Side-chain swaps in a minibinder against a Microbacterium polyketide cyclase/dehydrase/lipid transport protein

The target was a polyketide cyclase/dehydrase/lipid transport protein from Microbacterium, possibly a single domain of it. The site comprised its N-terminal strand, the adjoining sheet and a neighbouring tryptophan-rich helix.

Target sequence: MRIMLKLVIDCDADAAWRALHSPRAVAELYGPLVQLAPLEPDVLPTAWEPGAEVGVEMSLGGRVSLGRQIIHASDRTLKGPDGPIRIFRDSGIPISGPLAALDVWDHQMAVSPAPGDPTKTLWRDRLVIGGAAAPVLWPGLWAAWQWRAARIRALAPTWAHEPELADAASAPGSDASPAPGSDAPPAS

Starting 65-residue binder: QDDDDFDDDEKWAFKFAAEKLGLDYDDDSYALFINELDLSDDSSIVFYTAINQDTGKTYSYIAQY

Structure prediction before any mutation:
């Protein structure tokens, strides 16, 4: 089963890519409808690193638990007609609650320069779910993806001006350094 | 790998969605959705949706394959 989304958003592709690597920015895409909270440690990392496995609990409005997931992050880059297509993949596994009835969770988010306007981003989003319970859970996920689409559009203009995201982009060690998964150098 | 591609087939799928909804694929004011519900190995229901990002106006089309 698939839930796919395509939209153009009001930020450059580098800003969108930095936001995808920010757990805080990603959490804001679900909020306030669905809240993500770290399991242990009690604090989300400042950036998703490739190969990272981070436990989160999801809840409706911070009150009703939807369950726990392990977020497994990975990055890829493809060549595209309007510039690089950068893909953030969450192939994590739901470990408790209603979503744990799924056998497959594969969420890919691709950002690239918008055709004809390099100041904007083409956002493409694909969730693949599987398992016997997938048809039951699918309508709720469809509604959540509509929520996320509105949030992505609303928040995207702020991503180029976020102090944390802007600081990460300005860091001297961010020149595709030896650790390709590190897009946020140490604050020190 | 085609399992990680946002390839030509996906682009054609969104162009088809825009056509069924009576919208211009190149009109950036819409968020386009394609939601596939597999009924069997050979059959699916596909929900095509567009939402105008400025007005919230919604368009929908449902097809069975």

All complexes were modelled, and the binding outcomes were predicted from them rather than measured. Initially, the binder's first strand paired with the target's N-terminal strand, with backbone hydrogen bonds from binder L32, I34 and E36 to target K6, M4 and R2, respectively. The binder's first helix lay against the sheet. Each step applied several swaps, always in the binder, to the best design so far and was compared with that design.

1. The first step was D28P+L32F+D38P+F47I. Binder D28 had touched target V8, L32 and D38 had bonded to the backbones of target K6 and M1, and F47 had rested against target W138. Computed binding was about level, and the starting design stayed. P38 traded the hydrogen bond for packing against M1, while the other positions kept their partners, suggesting that this bond was dispensable.

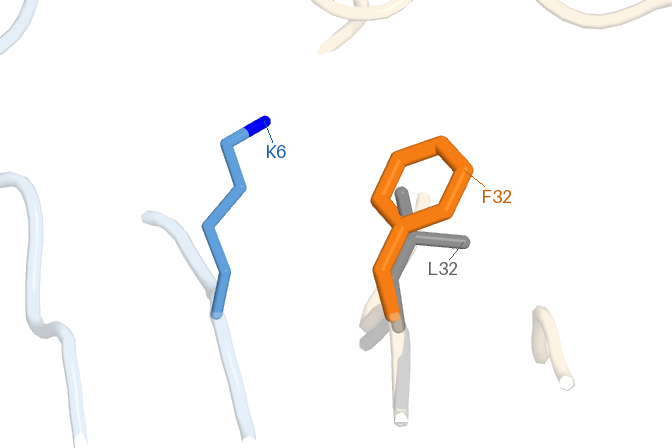
L32F beside target K6, with the old side chain gray, the new one orange and the target blue. These views use one predicted model apiece and draw its polar contacts as dashes; the text counts only contacts that most of the models share.

2. In F14A+I34V+N35F, the outgoing F14 had covered target M4, L5 and K6, I34 had paired with target M4, and N35 had met target W138 and W142. The variant ranked about the same and was set aside. A14 only grazed K6, but F35 added target I3 and Q146, and binder D9 formed salt bridges with target R2 and R126. Gains may have offset losses.

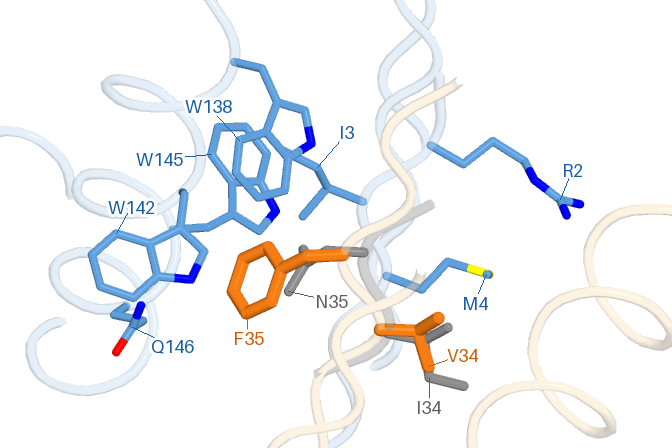
N35F and I34V near target I3, M4, W138, W142 and Q146.

3. L32W+N35D+E36D altered the pairing strand where it met target K6, the W138/W142 pair and R2, respectively. Computed binding went down sharply. The binder could not be placed reliably, so its new contacts were unknown. One plausible cost was stripping water from a charged aspartate beside the tryptophans.

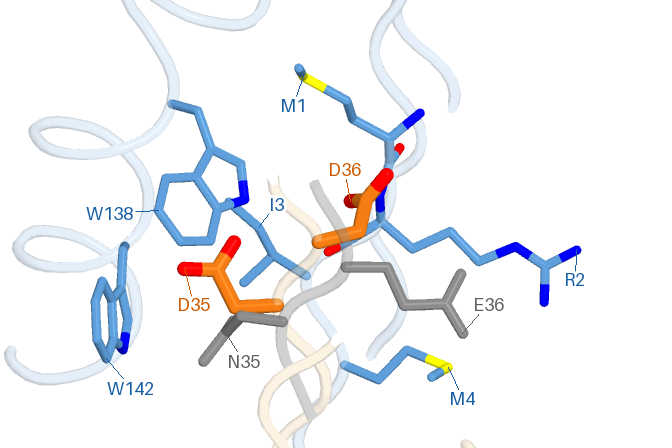
N35D and E36D, laid onto the earlier design's pose, near target R2, W138 and W142.

4. E10R+L32F+N35D changed binder E10, which had brushed target M4 and R124, along with the residues facing target K6 and the tryptophans. This design ranked far worse and gave no dependable complex. Since L32F had been tolerated, the recurring N35D was a likely cause, although R10 might also have repelled target R124.

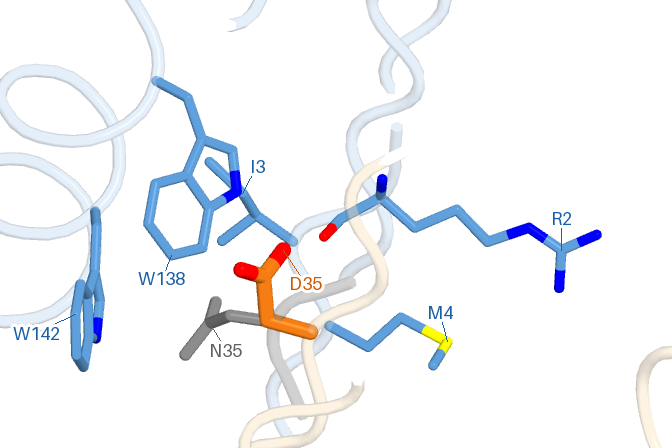
N35D, laid onto the earlier design's pose, near target I3, W138 and W142.

5. Before Y30Q+E36V+D54Y, binder Y30 had skimmed target K6 and L7, E36 had paired with target R2, and D54 had formed a salt bridge with target R153. The modelled interaction was essentially unchanged, and the swaps were not kept. V36 retained the backbone bond and leaned against R2. The R153 bridge disappeared, as did one between binder D4 and target R76, so neither seemed essential.

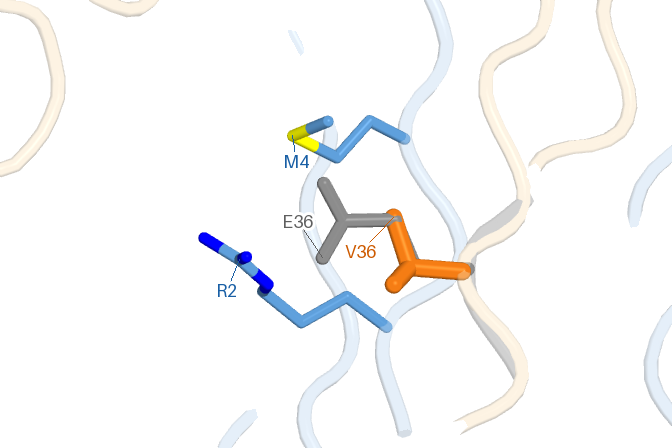
E36V beside target R2 and M4.

6. D28S+A31P+L32Y+E36W replaced residues that had, in order, touched target V8, grazed target L5 through L7, and paired with target K6 and R2. The variant underperformed in silico. Those contacts survived and W36 added packing against R2, but binder L37 left target P135. The contacts offered little explanation; proline, lacking an amide hydrogen, may have strained the strand.

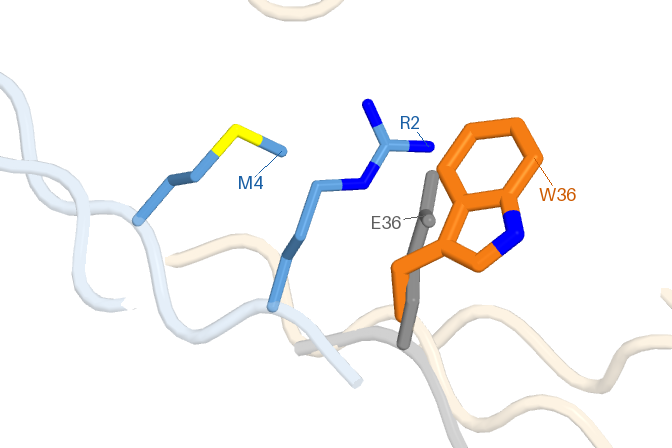
E36W beside target R2 and M4.

7. In L32N+L37Y+D38E+F47Y, binder L32 had paired with target K6, L37 had lain against target M1 and P135, D38 had bonded to M1, and F47 had met target W138. The result was expected to be a much weaker binder, and its placement was uncertain. Two tyrosines may have crowded this nonpolar patch, or asparagine may have destabilized the strand.

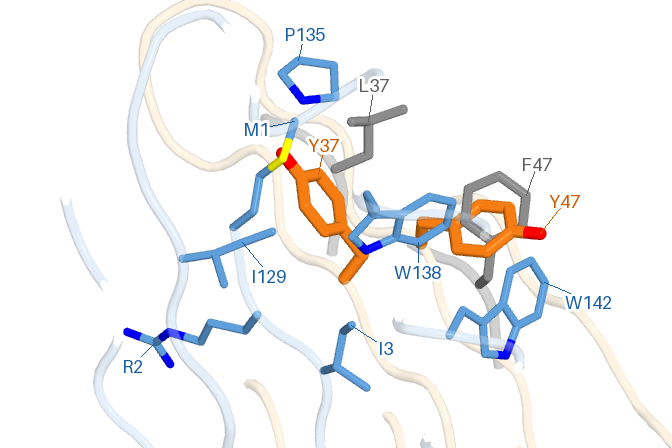
L37Y and F47Y, laid onto the earlier design's pose, near target M1, P135 and W138.

8. Next came F6W+E36Y+F47I+T49N. Binder F6, in the helix, had contacted target I87, Q108, A110, R124 and R126. In the strands, E36 had paired with target R2, F47 had touched target W138, and T49 had grazed target W142. Computed binding went up, making this the best design so far. W6 reached target L78, Y36 lay across target R2 and M4, I47 kept W138, and N49 hydrogen-bonded to target Q146. Broader aromatic packing plausibly helped, though no swap was isolated.

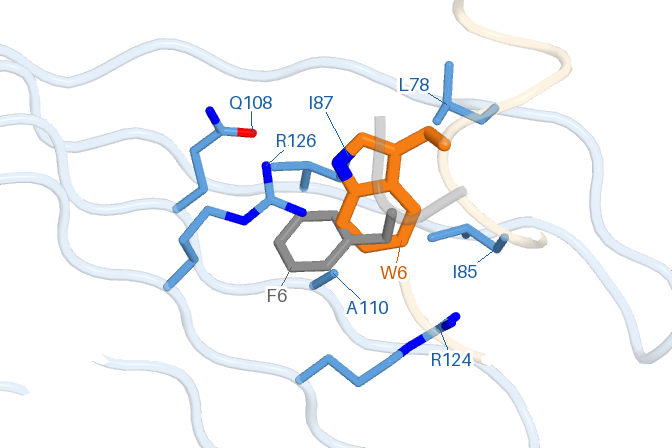
F6W among target L78, I87, Q108, A110, R124 and R126.

9. E10L+I34V+N35A+Y36E was applied to that design, in which binder E10 had bridged to target R126, I34 had paired with target M4, N35 had met both tryptophans, and Y36 had covered target R2 and M4. The ranking hardly moved, and nothing was carried forward. L10 settled against target M4 and R124, V34 also packed against M4, A35 kept target W142, and E36 gained a salt bridge to R2. Exchanges between packing and charge pairing may have cancelled out.

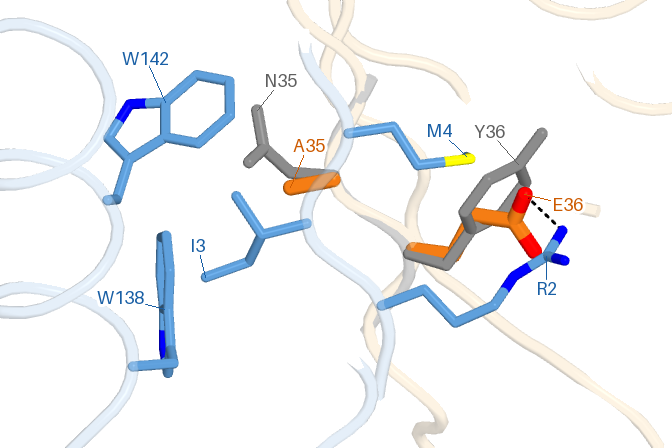
Y36E and N35A near target R2, M4, W138 and W142.

10. E10L+K11R+D28E replaced the binder's salt-bridge partner for target R126, a lysine skimming target P81 and R124, and a loop residue on target V8. Computed binding held steady, so the step 8 design remained. L10 again met target M4 and R124, and E28 bridged to target K120. R11 rested on P81, but its positive charge near R124, together with the lost bond from binder N49 to target Q146, may have offset the gains.

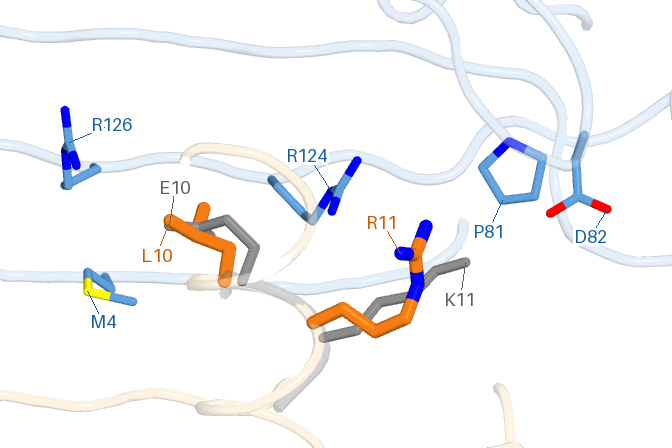
E10L and K11R near target M4, P81, R124 and R126.

11. In D7G+K11R+Y30H, binder D7 had touched target I85 and bridged to target R124, whereas K11 had only brushed target P81 and R124, and Y30 target K6 and L7. The variant performed comparably in silico and was not adopted. G7 made no lasting contact, and R11 and H30 stayed peripheral. Binder E10 switched from target R126 to R124, possibly compensating.

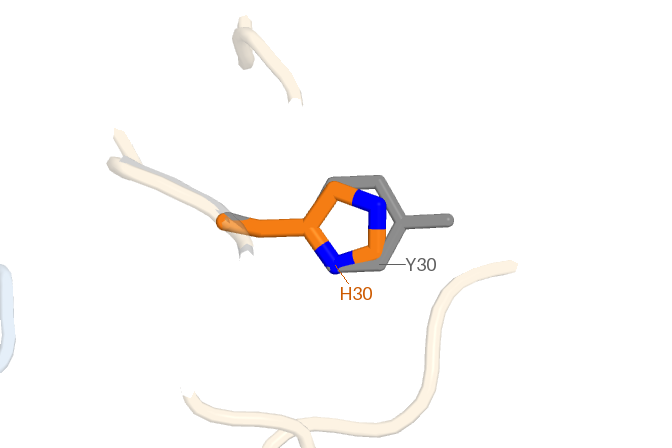
Y30H, with no target residue close enough to be drawn.

12. D28M+L32M+N35K changed the residues meeting target V8, K6 and the W138/W142 pair. The modelled interaction became much weaker, with no trustworthy arrangement to inspect. Alongside steps 3 and 4, this suggested that binder position 35 tolerated neither charge, although position 32 had also changed each time.

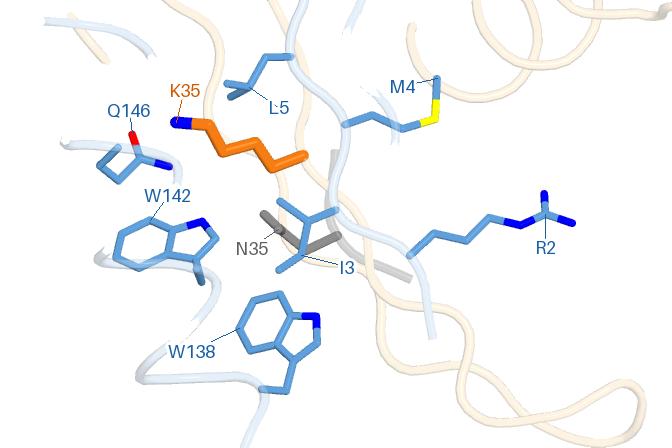
N35K near target I3, W138, W142 and Q146.

13. In D9Y+L32F+N35A, binder D9 had lacked a stable partner, L32 had paired with target K6, and N35 had touched target W138 and W142. The variant ranked better and became the best design so far. From the helix, Y9 hydrogen-bonded to target R2 and packed against target M4 and R126. F32 kept the backbone bond and A35 kept W142. Binder W6 gained a hydrogen bond to target Q108, while binder N49 lost its bond to target Q146. Y9 seemed the likeliest contributor, as the other swaps had appeared in neutral steps, but it was never tested alone.

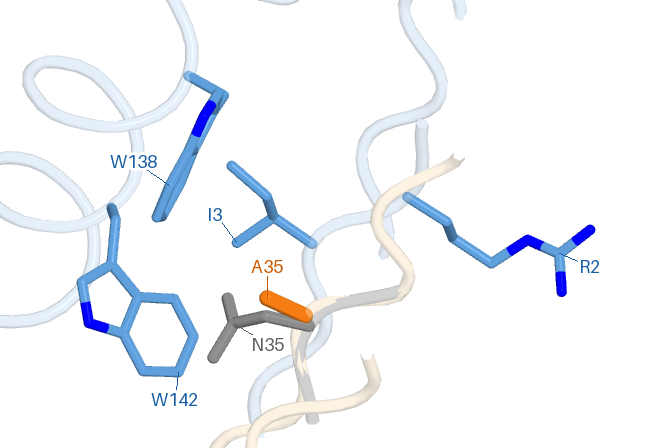
N35A near target R2, I3, W138 and W142.

14. F14L+L37G+I51V shortened three side chains. Binder F14 had covered target M4, L5 and K6, L37 had contacted target M1 and W138, and I51 had made no persistent contact. Computed binding went down steeply. L14 kept only K6, G37 scarcely reached M1, and V51 grazed target Q146. Lost nonpolar packing was the probable cause, perhaps chiefly at position 37, since F14A had been tolerated in step 2.

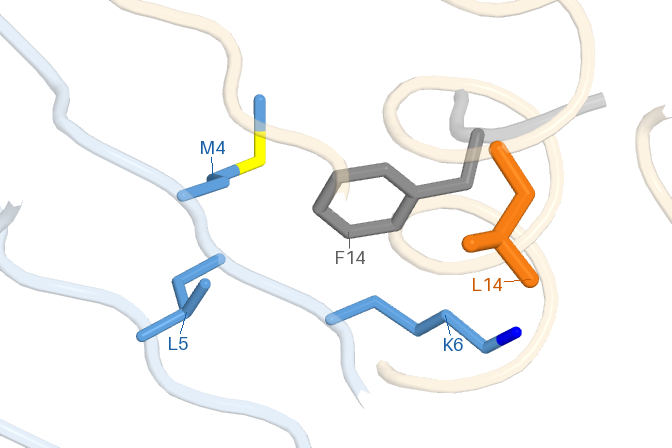
F14L beside target M4, L5 and K6.

15. D7N+F14L+N49Y replaced the aspartate on target I85 and R124, the phenylalanine over target M4 through K6, and an asparagine against target W142. The design ranked worse. N7 bonded to the backbone of target K79 instead, L14 lost target L5, and Y49 added target Q146. Binder Y9 also slipped off target M4 and R126, suggesting a less well seated helix.

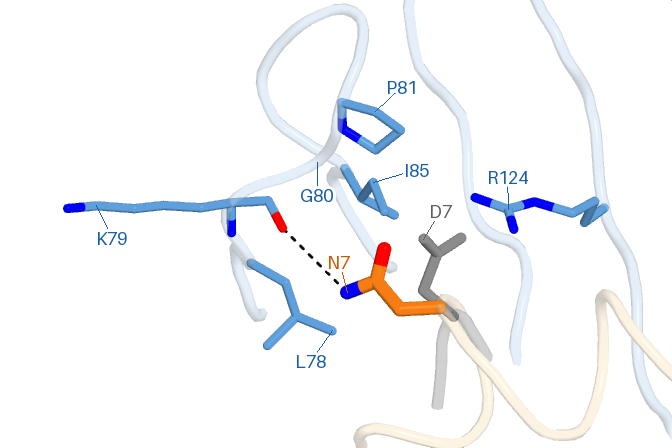
D7N near target K79, I85 and R124.

16. In D2L+F32L+I34L+L37Q, binder D2 had lacked a regular partner, F32 and I34 had paired with target K6 and M4, and L37 had touched target M1 and W138. The variant underperformed by a wide margin in silico. L2 stayed unengaged and both backbone bonds persisted, but Q37 lost W138, and binder Y9 lost its contacts with target R2 and R126. Polar glutamine may have suited the nonpolar patch poorly.

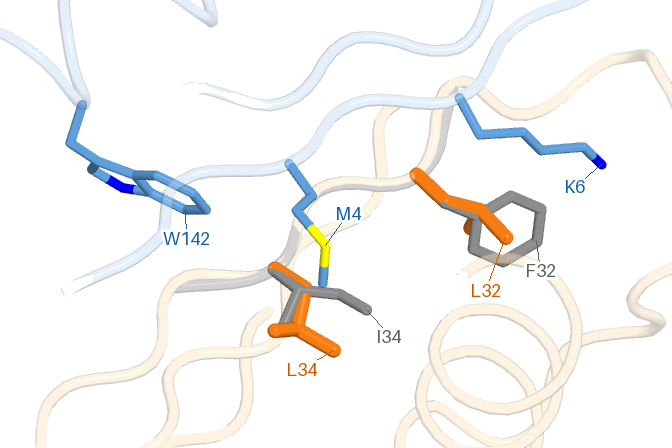
I34L and F32L near target M4, K6 and W142.

17. Before D7N+Y25F+F33A, binder D7 had engaged target I85 and R124, Y25 had held target K6, and F33 had sat among target L5, W142, Q146 and A149. The modelled interaction got weaker. F25 preserved its contacts, but A33 kept only W142, N7 again turned to target K79, and binder Y9 lost its bond to target R2. Removing the ring between the target's strand and helix probably mattered, although D7N could have contributed.

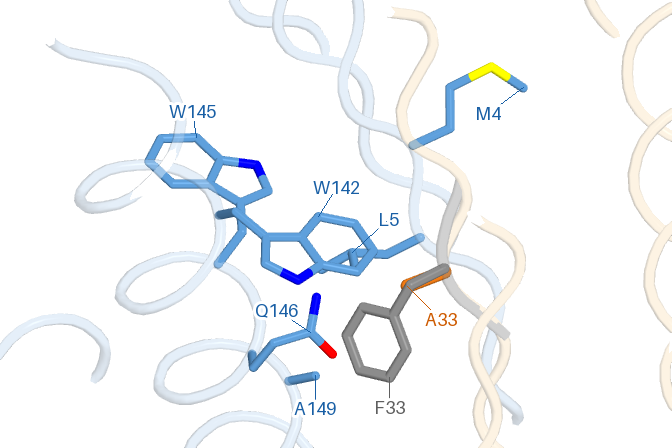
F33A near target L5, W142, Q146 and A149.

The best design overall came from step 13 and carried F6W+D9Y+L32F+N35A+E36Y+F47I+T49N. It was expected to be a stronger binder than the starting design, and its interface was predicted with confidence.

Final sequence: QDDDDWDDYEKWAFKFAAEKLGLDYDDDSYAFFIAYLDLSDDSSIVIYNAINQDTGKTYSYIAQY

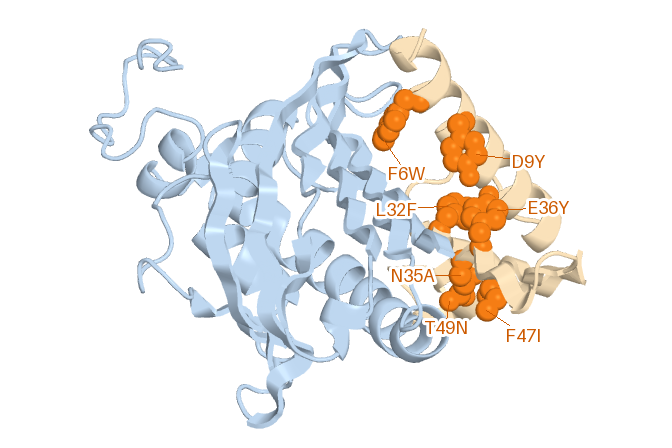
The final complex, with the target pale blue, the binder pale orange and side chains that differ from the start as orange spheres.

Taken together, the predictions favored a binder strand paired through positions 32, 34 and 36 with target K6, M4 and R2. These backbone bonds accommodated several side chains, including leucine or phenylalanine at 32, isoleucine or valine at 34, and tyrosine, glutamate or valine at 36. Toward the target's helix, the models favored an aromatic ring at binder position 33, an uncharged residue at 35, leucine at 37 and a hydrophobic residue at 47. On the binder's helix, they favored large aromatics capable of hydrogen bonding at 6 and 9, with F14 covering the target's N-terminal strand. Acidic binder residues complemented target R76, R124, R126 and R153, although individual salt bridges appeared expendable. With the caution that swaps always came in groups, the predictions argued against a charge at 35, replacement of L37 and, less firmly, alanine at 33, proline at 31, leucine at 14 and asparagine at 7.